A strand can hydrogen-bond to a partner through its backbone almost regardless of sequence, so recognition also depends on fitting side chains to their surroundings. This site, on a methyl-accepting chemotaxis protein from Bosea sp. CRIB-10, poses both problems at once: it offers strands to pair with and a surface that mixes hydrophobic and polar groups.

Target sequence: MRPHRSGNYAVRGTILSNSGFLASLKGASPELEAIKRTQAVIEFDVSGNILDANKLFLDAMGYSNDEIRGRHHSIFLEAGERESASYKSFWQKLGAGEALQGQFLRIAKDGHRLWLQATYTPIVNRAGKVTGVIK

Starting binder, 93 residues: SDDGEPLVLERVNGILRDPNGRPLVPPDPADPPRSPETQAALDEYERESDRLYALLIEIHRRGEITEEDLRELRRLLRRDLRAQRRYRDAANQ

In silico complex, binder last:
């Protein structure tokens, strides 16, 4: 007796990837694919290390995914801001579960400046523990 | 940990497309201030995006997407795109 095939037969539910947020959206439906084209999104651990980014983000910043994974969010900042107290506080707030929204000056790979209207969203589990930050 | 890896998601609402499909960037703060109408459109766009991404985050936490989720995602996506269009139109006046 074959076990049931998972995923597509499971009562119209689609089992998502157990990897990061962006990976979990991959290939599951036309709706999820359309969402990937609506806004630029990048995913970090709570220390600010880059885990993944979608095409819109990569194109806007001039990076490839291979160039960006494992780099720190600070590569998008002017060099003088990377060690600032305000920047350290920024990641401390996110790690504590505080969502942050505003306009941010960021530096693309080629050095050009971008003002981004962005939202940083920590992911919090049921026990209130921050498990990640999505923006 | 047993809850998966901690994550931070940066979502950028300021990358919009013009009629030719090119990305738009929000105004530099050195530009003239947004009109109250443009600011209100941006605020609504951000609220609609918050609703859309709250559902996406919940689906991610559950590890499963249902037909009900897909229907709600379609509804929220239409709202988000409409709000995005209104913001873009207001910002380009």
């Amino acid at each position: 007796m074959r076990p049931h095939r998972s995923g597509n037969y499971a009562v119209r539910g689609t089992i998502l990837s157990n990897s990061g947020f962006l990976a979990s959206l991959k290939g599951a439906s036309p709706e999820l694919e359309a969402i990937k084209r609506t806004q630029a999104v990048i995913e970090f651990d709570v220390s600010g290390n880059i885990l993944d980014a979608n095409k819109l983000f990569l194109d806007a910043m001039g990076y490839s995914n291979d160039e960006i994974r494992g780099r720190h969010h600070s590569i998008f900042l002017e060099a003088g801001e990377r060690e600032s107290a305000s920047y350290k506080s920024f990641w401390q707030k996110l790690g504590a579960g505080e969502a942050l929204q505003g306009q941010f000056l960021r530096i693309a790979k080629d050095g050009h400046r971008l003002w981004l209207q962005a939202t940083y969203t920590p992911i919090v589990n049921r026990a209130g523990k921050v498990t990640g930050v999505i923006k | 940990s047993d809850d998966g890896e901690p994550l931070v998601l940066e979502r950028v609402n300021g990358i919009l497309r013009d009629p030719n499909g090119r990305p738009l960037v929000p105004p530099d703060p050195a530009d003239p201030p947004r009109s109250p109408e443009t600011q209100a459109a941006l605020d609504e766009y951000e609220r609609e995006s918050d609703r859309l991404y709250a559902l996406l985050i919940e689906i991610h936490r559950r590890g499963e997407i249902t037909e009900e989720d897909l229907r709600e995602l379609r509804r929220l996506l239409r709202r988000d795109l409409r709000a995005q269009r209104r913001y873009r139109d207001a910002a380009n006046q």

All structures and outcomes here are computed predictions, with no affinity measurements behind them. The binder initially runs a strand between target strands and lays two helices alongside. Each mutant is made from, and compared with, the best design so far, called the incumbent.

## Mutant 1: positions 8 and 9

With V to I at position 8 and L to S at position 9, predicted engagement fades sharply. Binder V8 originally rests against target F44, W91, L94 and Y120, and binder L9 against target F21 and V41. The mutant has no reliable pose. Serine gives up hydrophobic surface and isoleucine adds bulk, so either could be responsible.

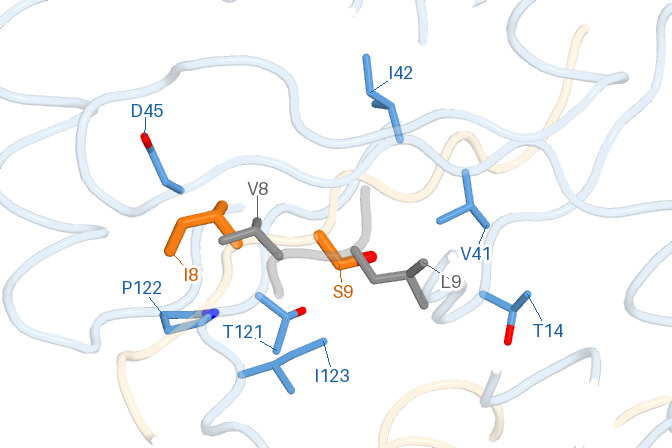
Mutations at positions 8 and 9 near target V41, I42 and I123, with old side chains gray, new ones orange and target residues blue. Only one of the repeated predictions is pictured each time, with dashes for its possible hydrogen bonds; only those that persist from model to model count as bonds in the text.

## Mutant 2: positions 10 and 11

The predicted outcome of E to M at position 10 and R to T at position 11 is a large loss. Binder E10 hydrogen-bonds to target Y120, a role methionine fills poorly, while binder R11 lies against target Q39. The mutant cannot be placed with confidence, and the two effects remain entangled.

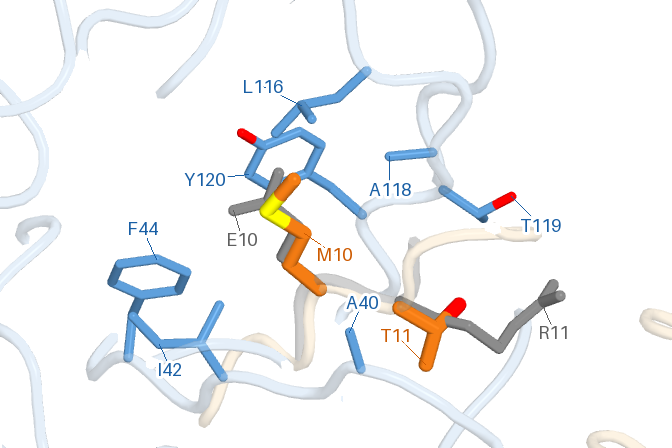
Mutations at positions 10 and 11 beside target I42, T119 and Y120.

## Mutant 3: position 60

Changing H to Y at position 60 gives a stronger predicted binder. In the binder's first helix, histidine touches target G20 and F21 and hydrogen-bonds to S24. Tyrosine gives up that bond but still touches these residues and also reaches target I123 and R126. The larger ring probably covers this patch better. This mutant becomes the incumbent.

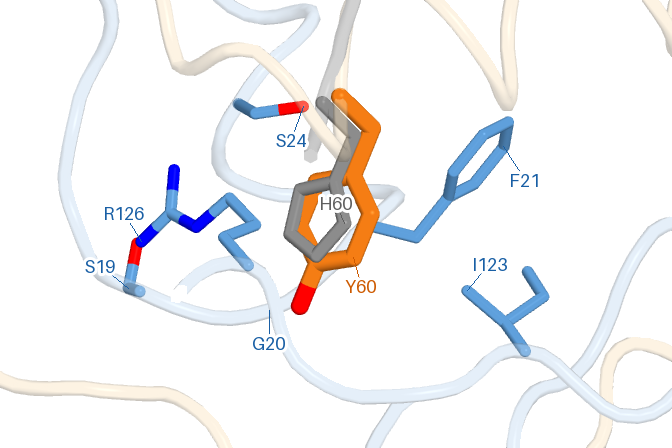
H to Y at position 60 among target F21, S24, I123 and R126.

## Mutant 4: position 60

With Y to Q at position 60, engagement likely weakens. Glutamine hydrogen-bonds to target N125 and the V124 backbone, but of the ring's packing partners it keeps only target F21. Exposed hydrogen bonds compete with water and may not repay the lost aromatic surface. Tyrosine stays.

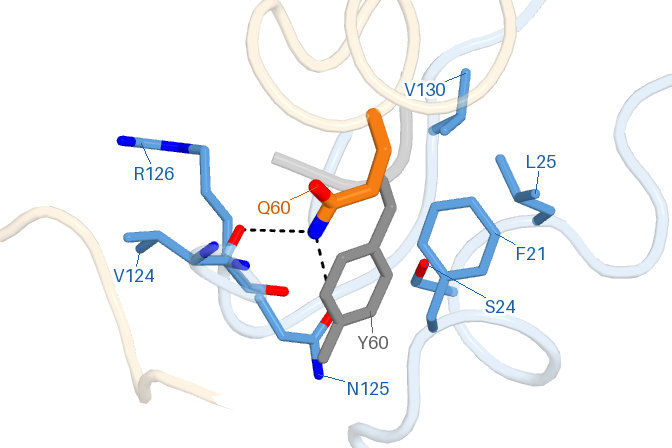
Y to Q at position 60 near target F21, V124 and N125.

## Mutant 5: position 8

The computed result of V to K at position 8 is a large loss. Valine sits among target F44, W91, L94 and Y120, whereas the lysine mutant finds no convincing pose. A long, charged side chain is presumably costly to strip of water and fit into this hydrophobic pocket.

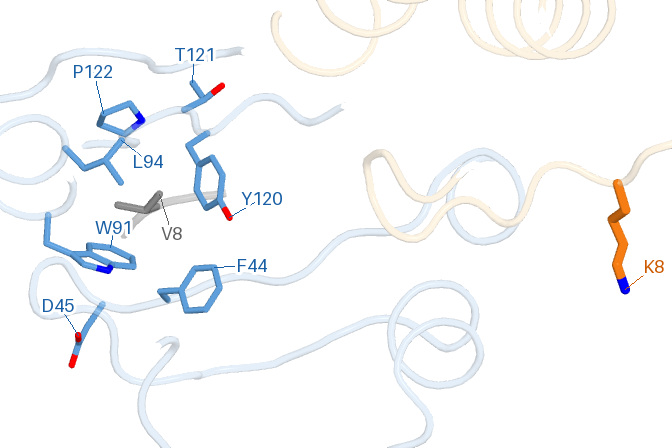
V to K at position 8, laid onto the incumbent's pose near target F44, W91, L94 and Y120.

## Mutant 6: positions 12 and 57

The mutant with V to W at position 12 and I to T at position 57 is a weaker predicted binder. Tryptophan keeps the strand's contacts with target A40, F57 and L116 and adds A60 and M61. Threonine, in the first helix, exchanges target T121 and I123 for I134. Crowding by the ring or lost hydrophobic packing at the helix could each explain the decline.

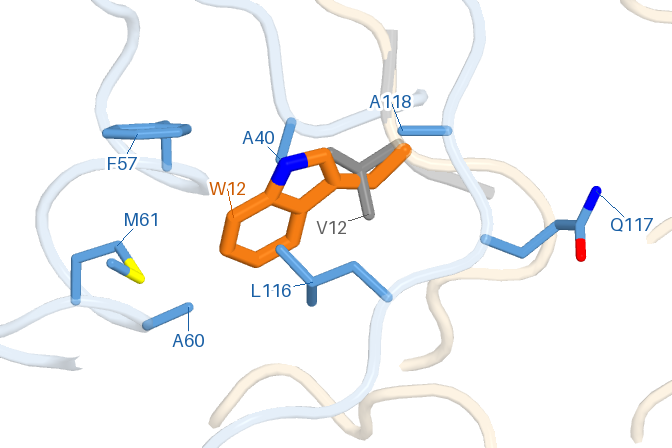
V to W at position 12 against target F57, A60, M61 and L116.

## Mutant 7: positions 70 and 81

After L to Y at position 70 and L to V at position 81, engagement is expected to decline. Both lie in the binder's second helix. Tyrosine leaves target E31 for R12, S29 and L32, while the shorter valine only grazes target T38, which leucine packs against. Their separate costs are unknown.

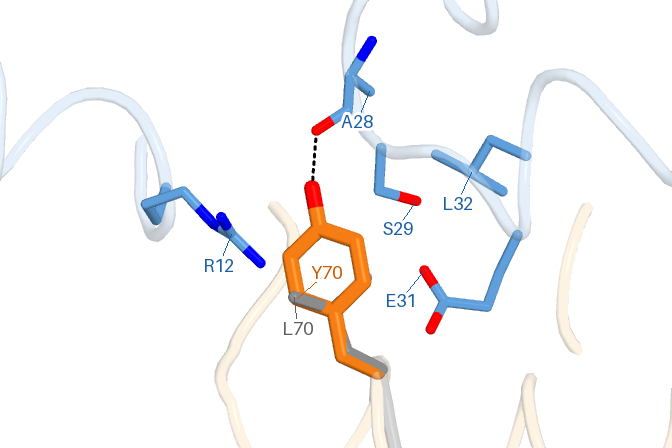
L to Y at position 70 near target R12, S29, E31 and L32.

## Mutant 8: positions 8 and 45

For V to F at position 8 and Y to M at position 45, the prediction is a large loss. Phenylalanine keeps valine's partners and spreads to others, including target D45, G95 and P122, perhaps overfilling the pocket. In the first helix, methionine loses tyrosine's faint touch on target Q39. Added contacts evidently need not mean a better design, although neither mutation can be blamed alone.

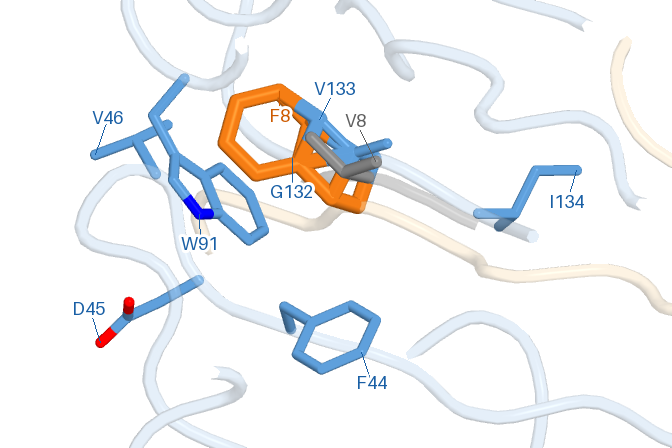
V to F at position 8 among target F44, D45, V46 and W91.

## Mutant 9: position 45

Changing Y to D at position 45 makes a much weaker predicted binder. Tyrosine only brushes target Q39 and aspartate has no lasting contact, so direct contacts explain little. Elsewhere, hydrogen bonds from binder E46 to target Q117 and from binder D80 to target Q39 disappear. Tyrosine may support the binder's own fold, and aspartate is a poor helix former.

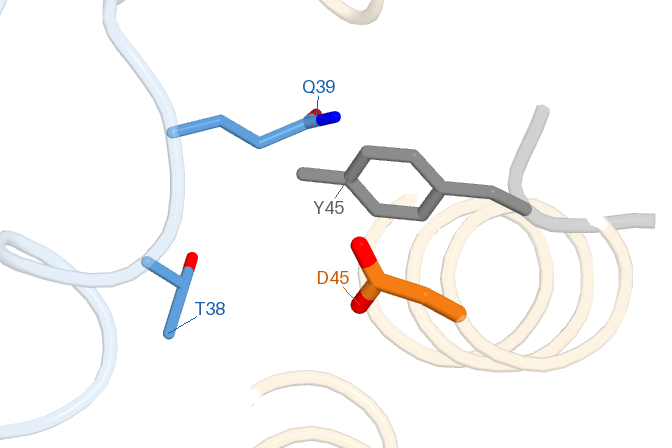
Y to D at position 45 near target T38 and Q39.

## Mutant 10: positions 45 and 56

With Y to D at position 45 and L to A at position 56, engagement likely diminishes. Aspartate again makes no steady contact. Alanine keeps target F21 but loses I35, which binder Y53 now touches. The decline is milder than with aspartate alone, for reasons the contacts leave unclear, so it does not establish a need for leucine here.

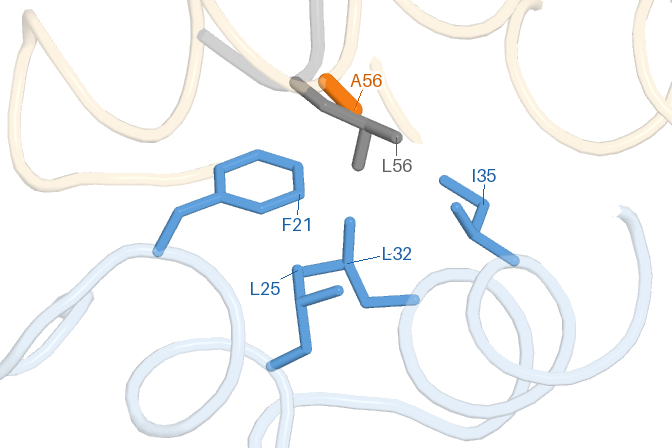
L to A at position 56 near target F21 and I35.

## Mutant 11: positions 5 and 81

The modelled outcome of E to L at position 5 and L to A at position 81 is a loss. Position 5, in a loop previously free of the target, gains a backbone hydrogen bond to target N125. Alanine loses leucine's contact with target T38. Both mutants that shorten binder L81 fare worse, suggesting that its reach matters, though each carries another mutation.

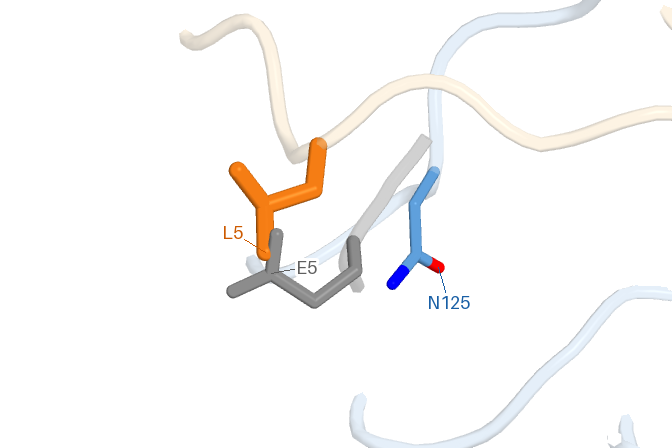
E to L at position 5 beside target N125.

## Mutant 12: positions 7 and 53

Combining L to I at position 7 with Y to F at position 53 yields a stronger predicted binder. Isoleucine, well suited to strands, preserves the backbone pairing and packing with target I123. Phenylalanine retains target F21 and V41 and adds I35 and Q39, perhaps settling more easily without a hydroxyl to bury. The credit cannot be divided, and both mutations enter the incumbent.

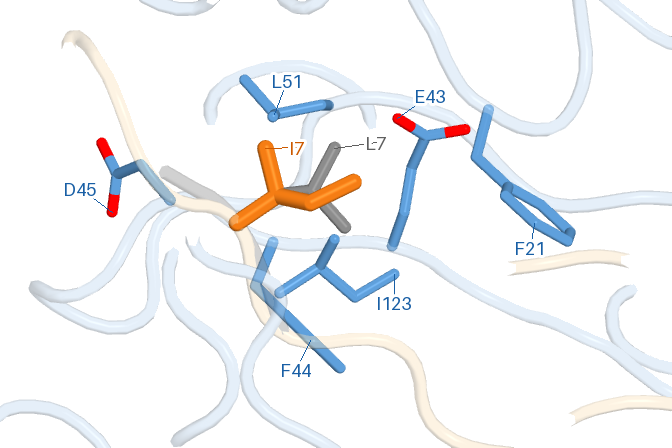
L to I at position 7 near target E43, F44 and I123.

## Mutant 13: positions 15 and 29

With I to M at position 15 and P to A at position 29, engagement likely intensifies. The flexible methionine shifts this strand position from target L114 to A60 and L116. Alanine gives up proline's contact with target W115, while binder R17 and P32 gain contacts with target H112 and Q103, respectively. Better hydrophobic fit or a rearranged loop could be the cause, and both mutations are carried forward.

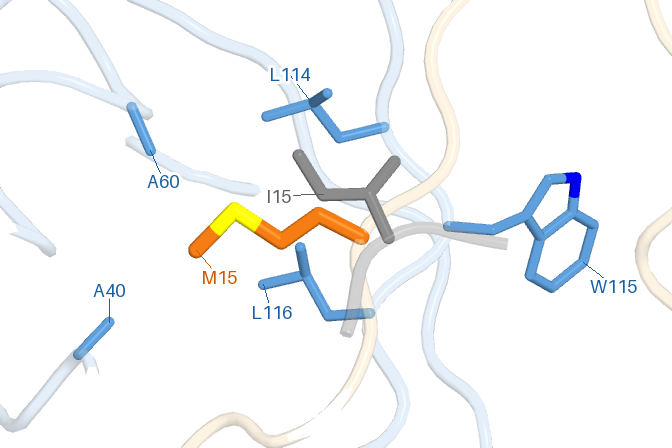
I to M at position 15 near target A60, L114 and L116.

## Mutant 14: position 84

The predicted effect of Q to R at position 84 is a large loss. Both side chains hydrogen-bond from the second helix to the backbone of target T38, so the local contact does not explain it. Farther away, binder R11 loses target Q39 and binder P32 loses target W115. The added length and charge may disturb how the binder sits.

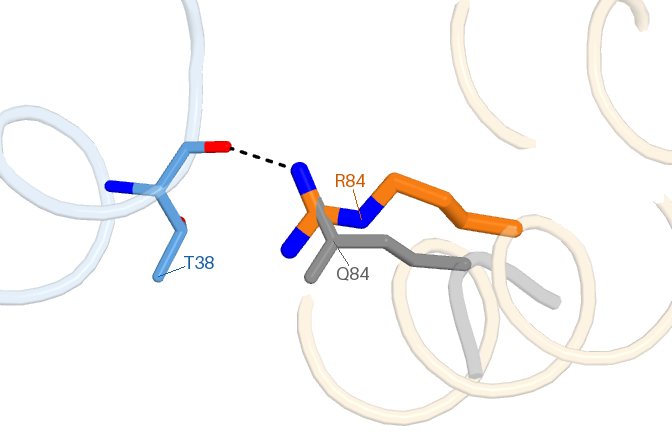
Q to R at position 84 beside target T38.

## Mutant 15: positions 46 and 77

Changing E to Q at position 46 and L to H at position 77 produces a weaker predicted binder. Glutamine preserves glutamate's hydrogen bonds to target Q101 and Q117 but packs less against Q101. Histidine turns leucine's glancing contacts into packing on target A34 and I35 and a bond to T38. However, binder Q39 and D43 lose their bonds to target Q117, which may outweigh these gains.

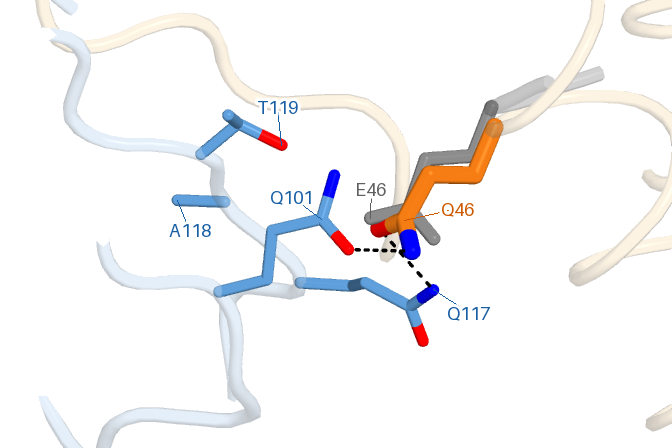
E to Q at position 46 near target Q101 and Q117.

## Mutant 16: position 45

With Y to P at position 45, expected engagement falls steeply. Tyrosine's marginal contacts with target T38 and Q39 vanish, and binder R11 loses its side-chain bond to target T119. Proline lacks an amide hydrogen and probably distorts the first helix. That aspartate also fares badly suggests a structural role for tyrosine itself.

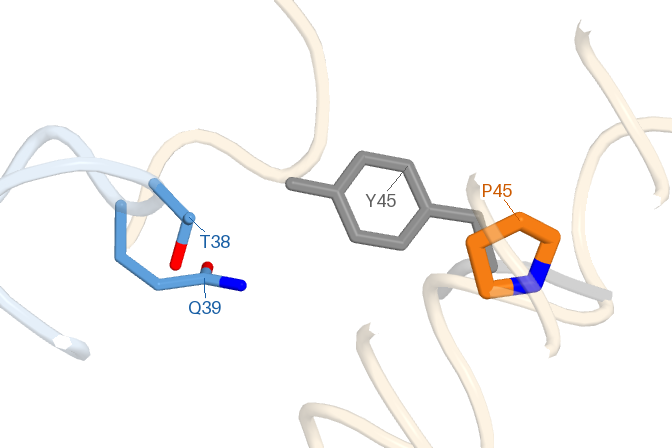
Y to P at position 45 near target T38 and Q39.

## Mutant 17: positions 13 and 46

For N to L at position 13 and E to Q at position 46, the computed outcome is a loss. Leucine retains the backbone bond to target Q117. Glutamine keeps target Q101 but switches from Q117 to T119. Both mutants with this glutamine decline, hinting that glutamate's charged acceptors suit the target's amides better, though neither isolates the change.

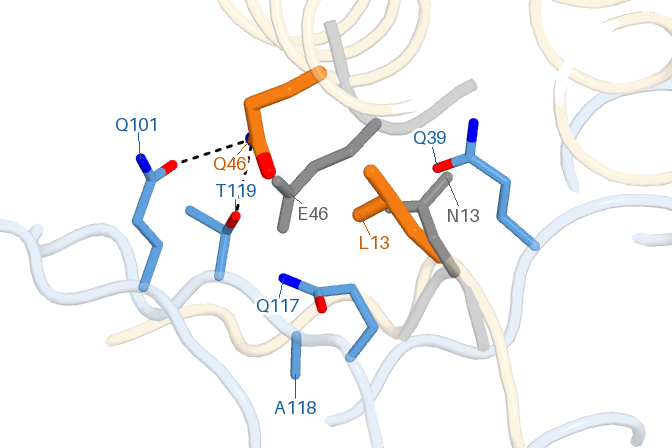
Mutations at positions 13 and 46 near target Q101, Q117 and T119.

## Mutant 18: position 11

The mutant with R to W at position 11 is predicted to bind more weakly. Tryptophan maintains backbone pairing and packs against target T119 and T121, but loses arginine's side-chain bond to T119 and its contact with target Q39. A long, flexible hydrogen-bond donor seems to suit this polar spot better than a rigid ring.

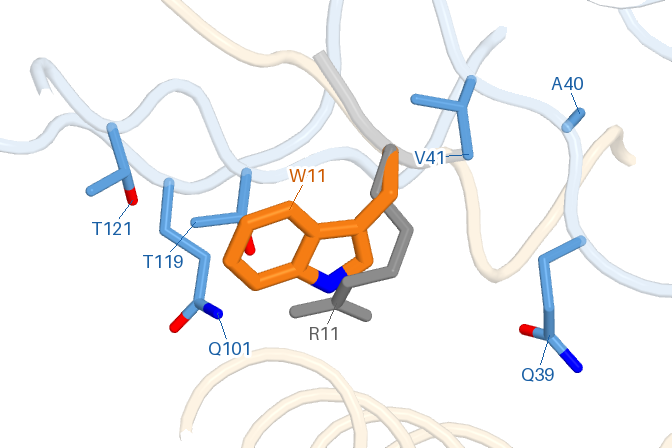
R to W at position 11 near target Q39, T119 and T121.

## Mutant 19: position 53

After F to N at position 53, predicted engagement drops drastically. Phenylalanine lies against target F21, I35 and V41, while the asparagine mutant has no dependable pose. A small amide probably leaves this hydrophobic patch unfilled and puts polar atoms where they lack partners.

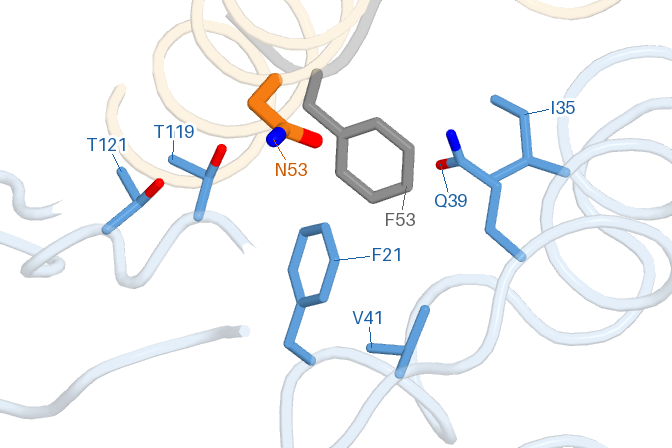
F to N at position 53 among target F21, I35 and V41.

## The resulting design

The best design is mutant 13, predicted to bind far better than the start and with a confidently modelled interface. It carries binder I7, M15, A29, F53 and Y60.

Final sequence: SDDGEPIVLERVNGMLRDPNGRPLVPPDAADPPRSPETQAALDEYERESDRLFALLIEIYRRGEITEEDLRELRRLLRRDLRAQRRYRDAANQ

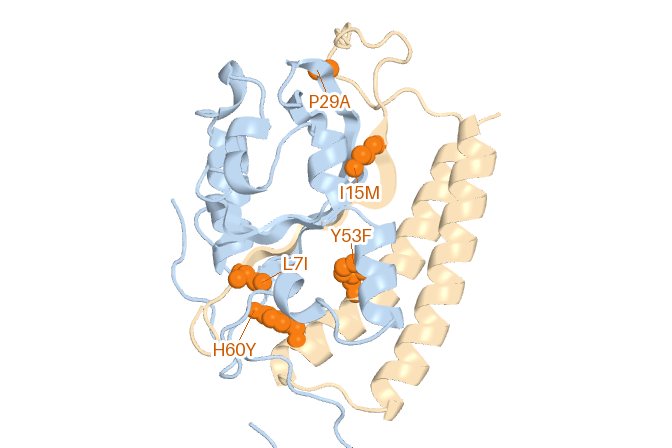
The whole final complex, with the target pale blue, the binder pale orange and side chains that differ from the start as orange spheres.

The predictions favor a binder strand, spanning positions 7 to 16, that pairs with the target's backbone on both sides. They favor a compact hydrophobic side chain at binder position 8 for the pocket of target F44, W91, L94 and Y120. Binder L9, V12 and M15 supply further nonpolar packing, while binder E10 and R11 hydrogen-bond to target Y120 and T119.

In the helices, the preference is for aromatic rings around target F21: phenylalanine at binder position 53 and tyrosine at 60. Binder E46, facing target Q101 and Q117, and binder L81 and Q84, at target T38, appear worth keeping, as does binder Y45 despite its scant contact. The predictions disfavor charge at binder position 8, amides in place of the rings at 53 and 60, tryptophan at 11, aspartate or proline at 45, and arginine at 84.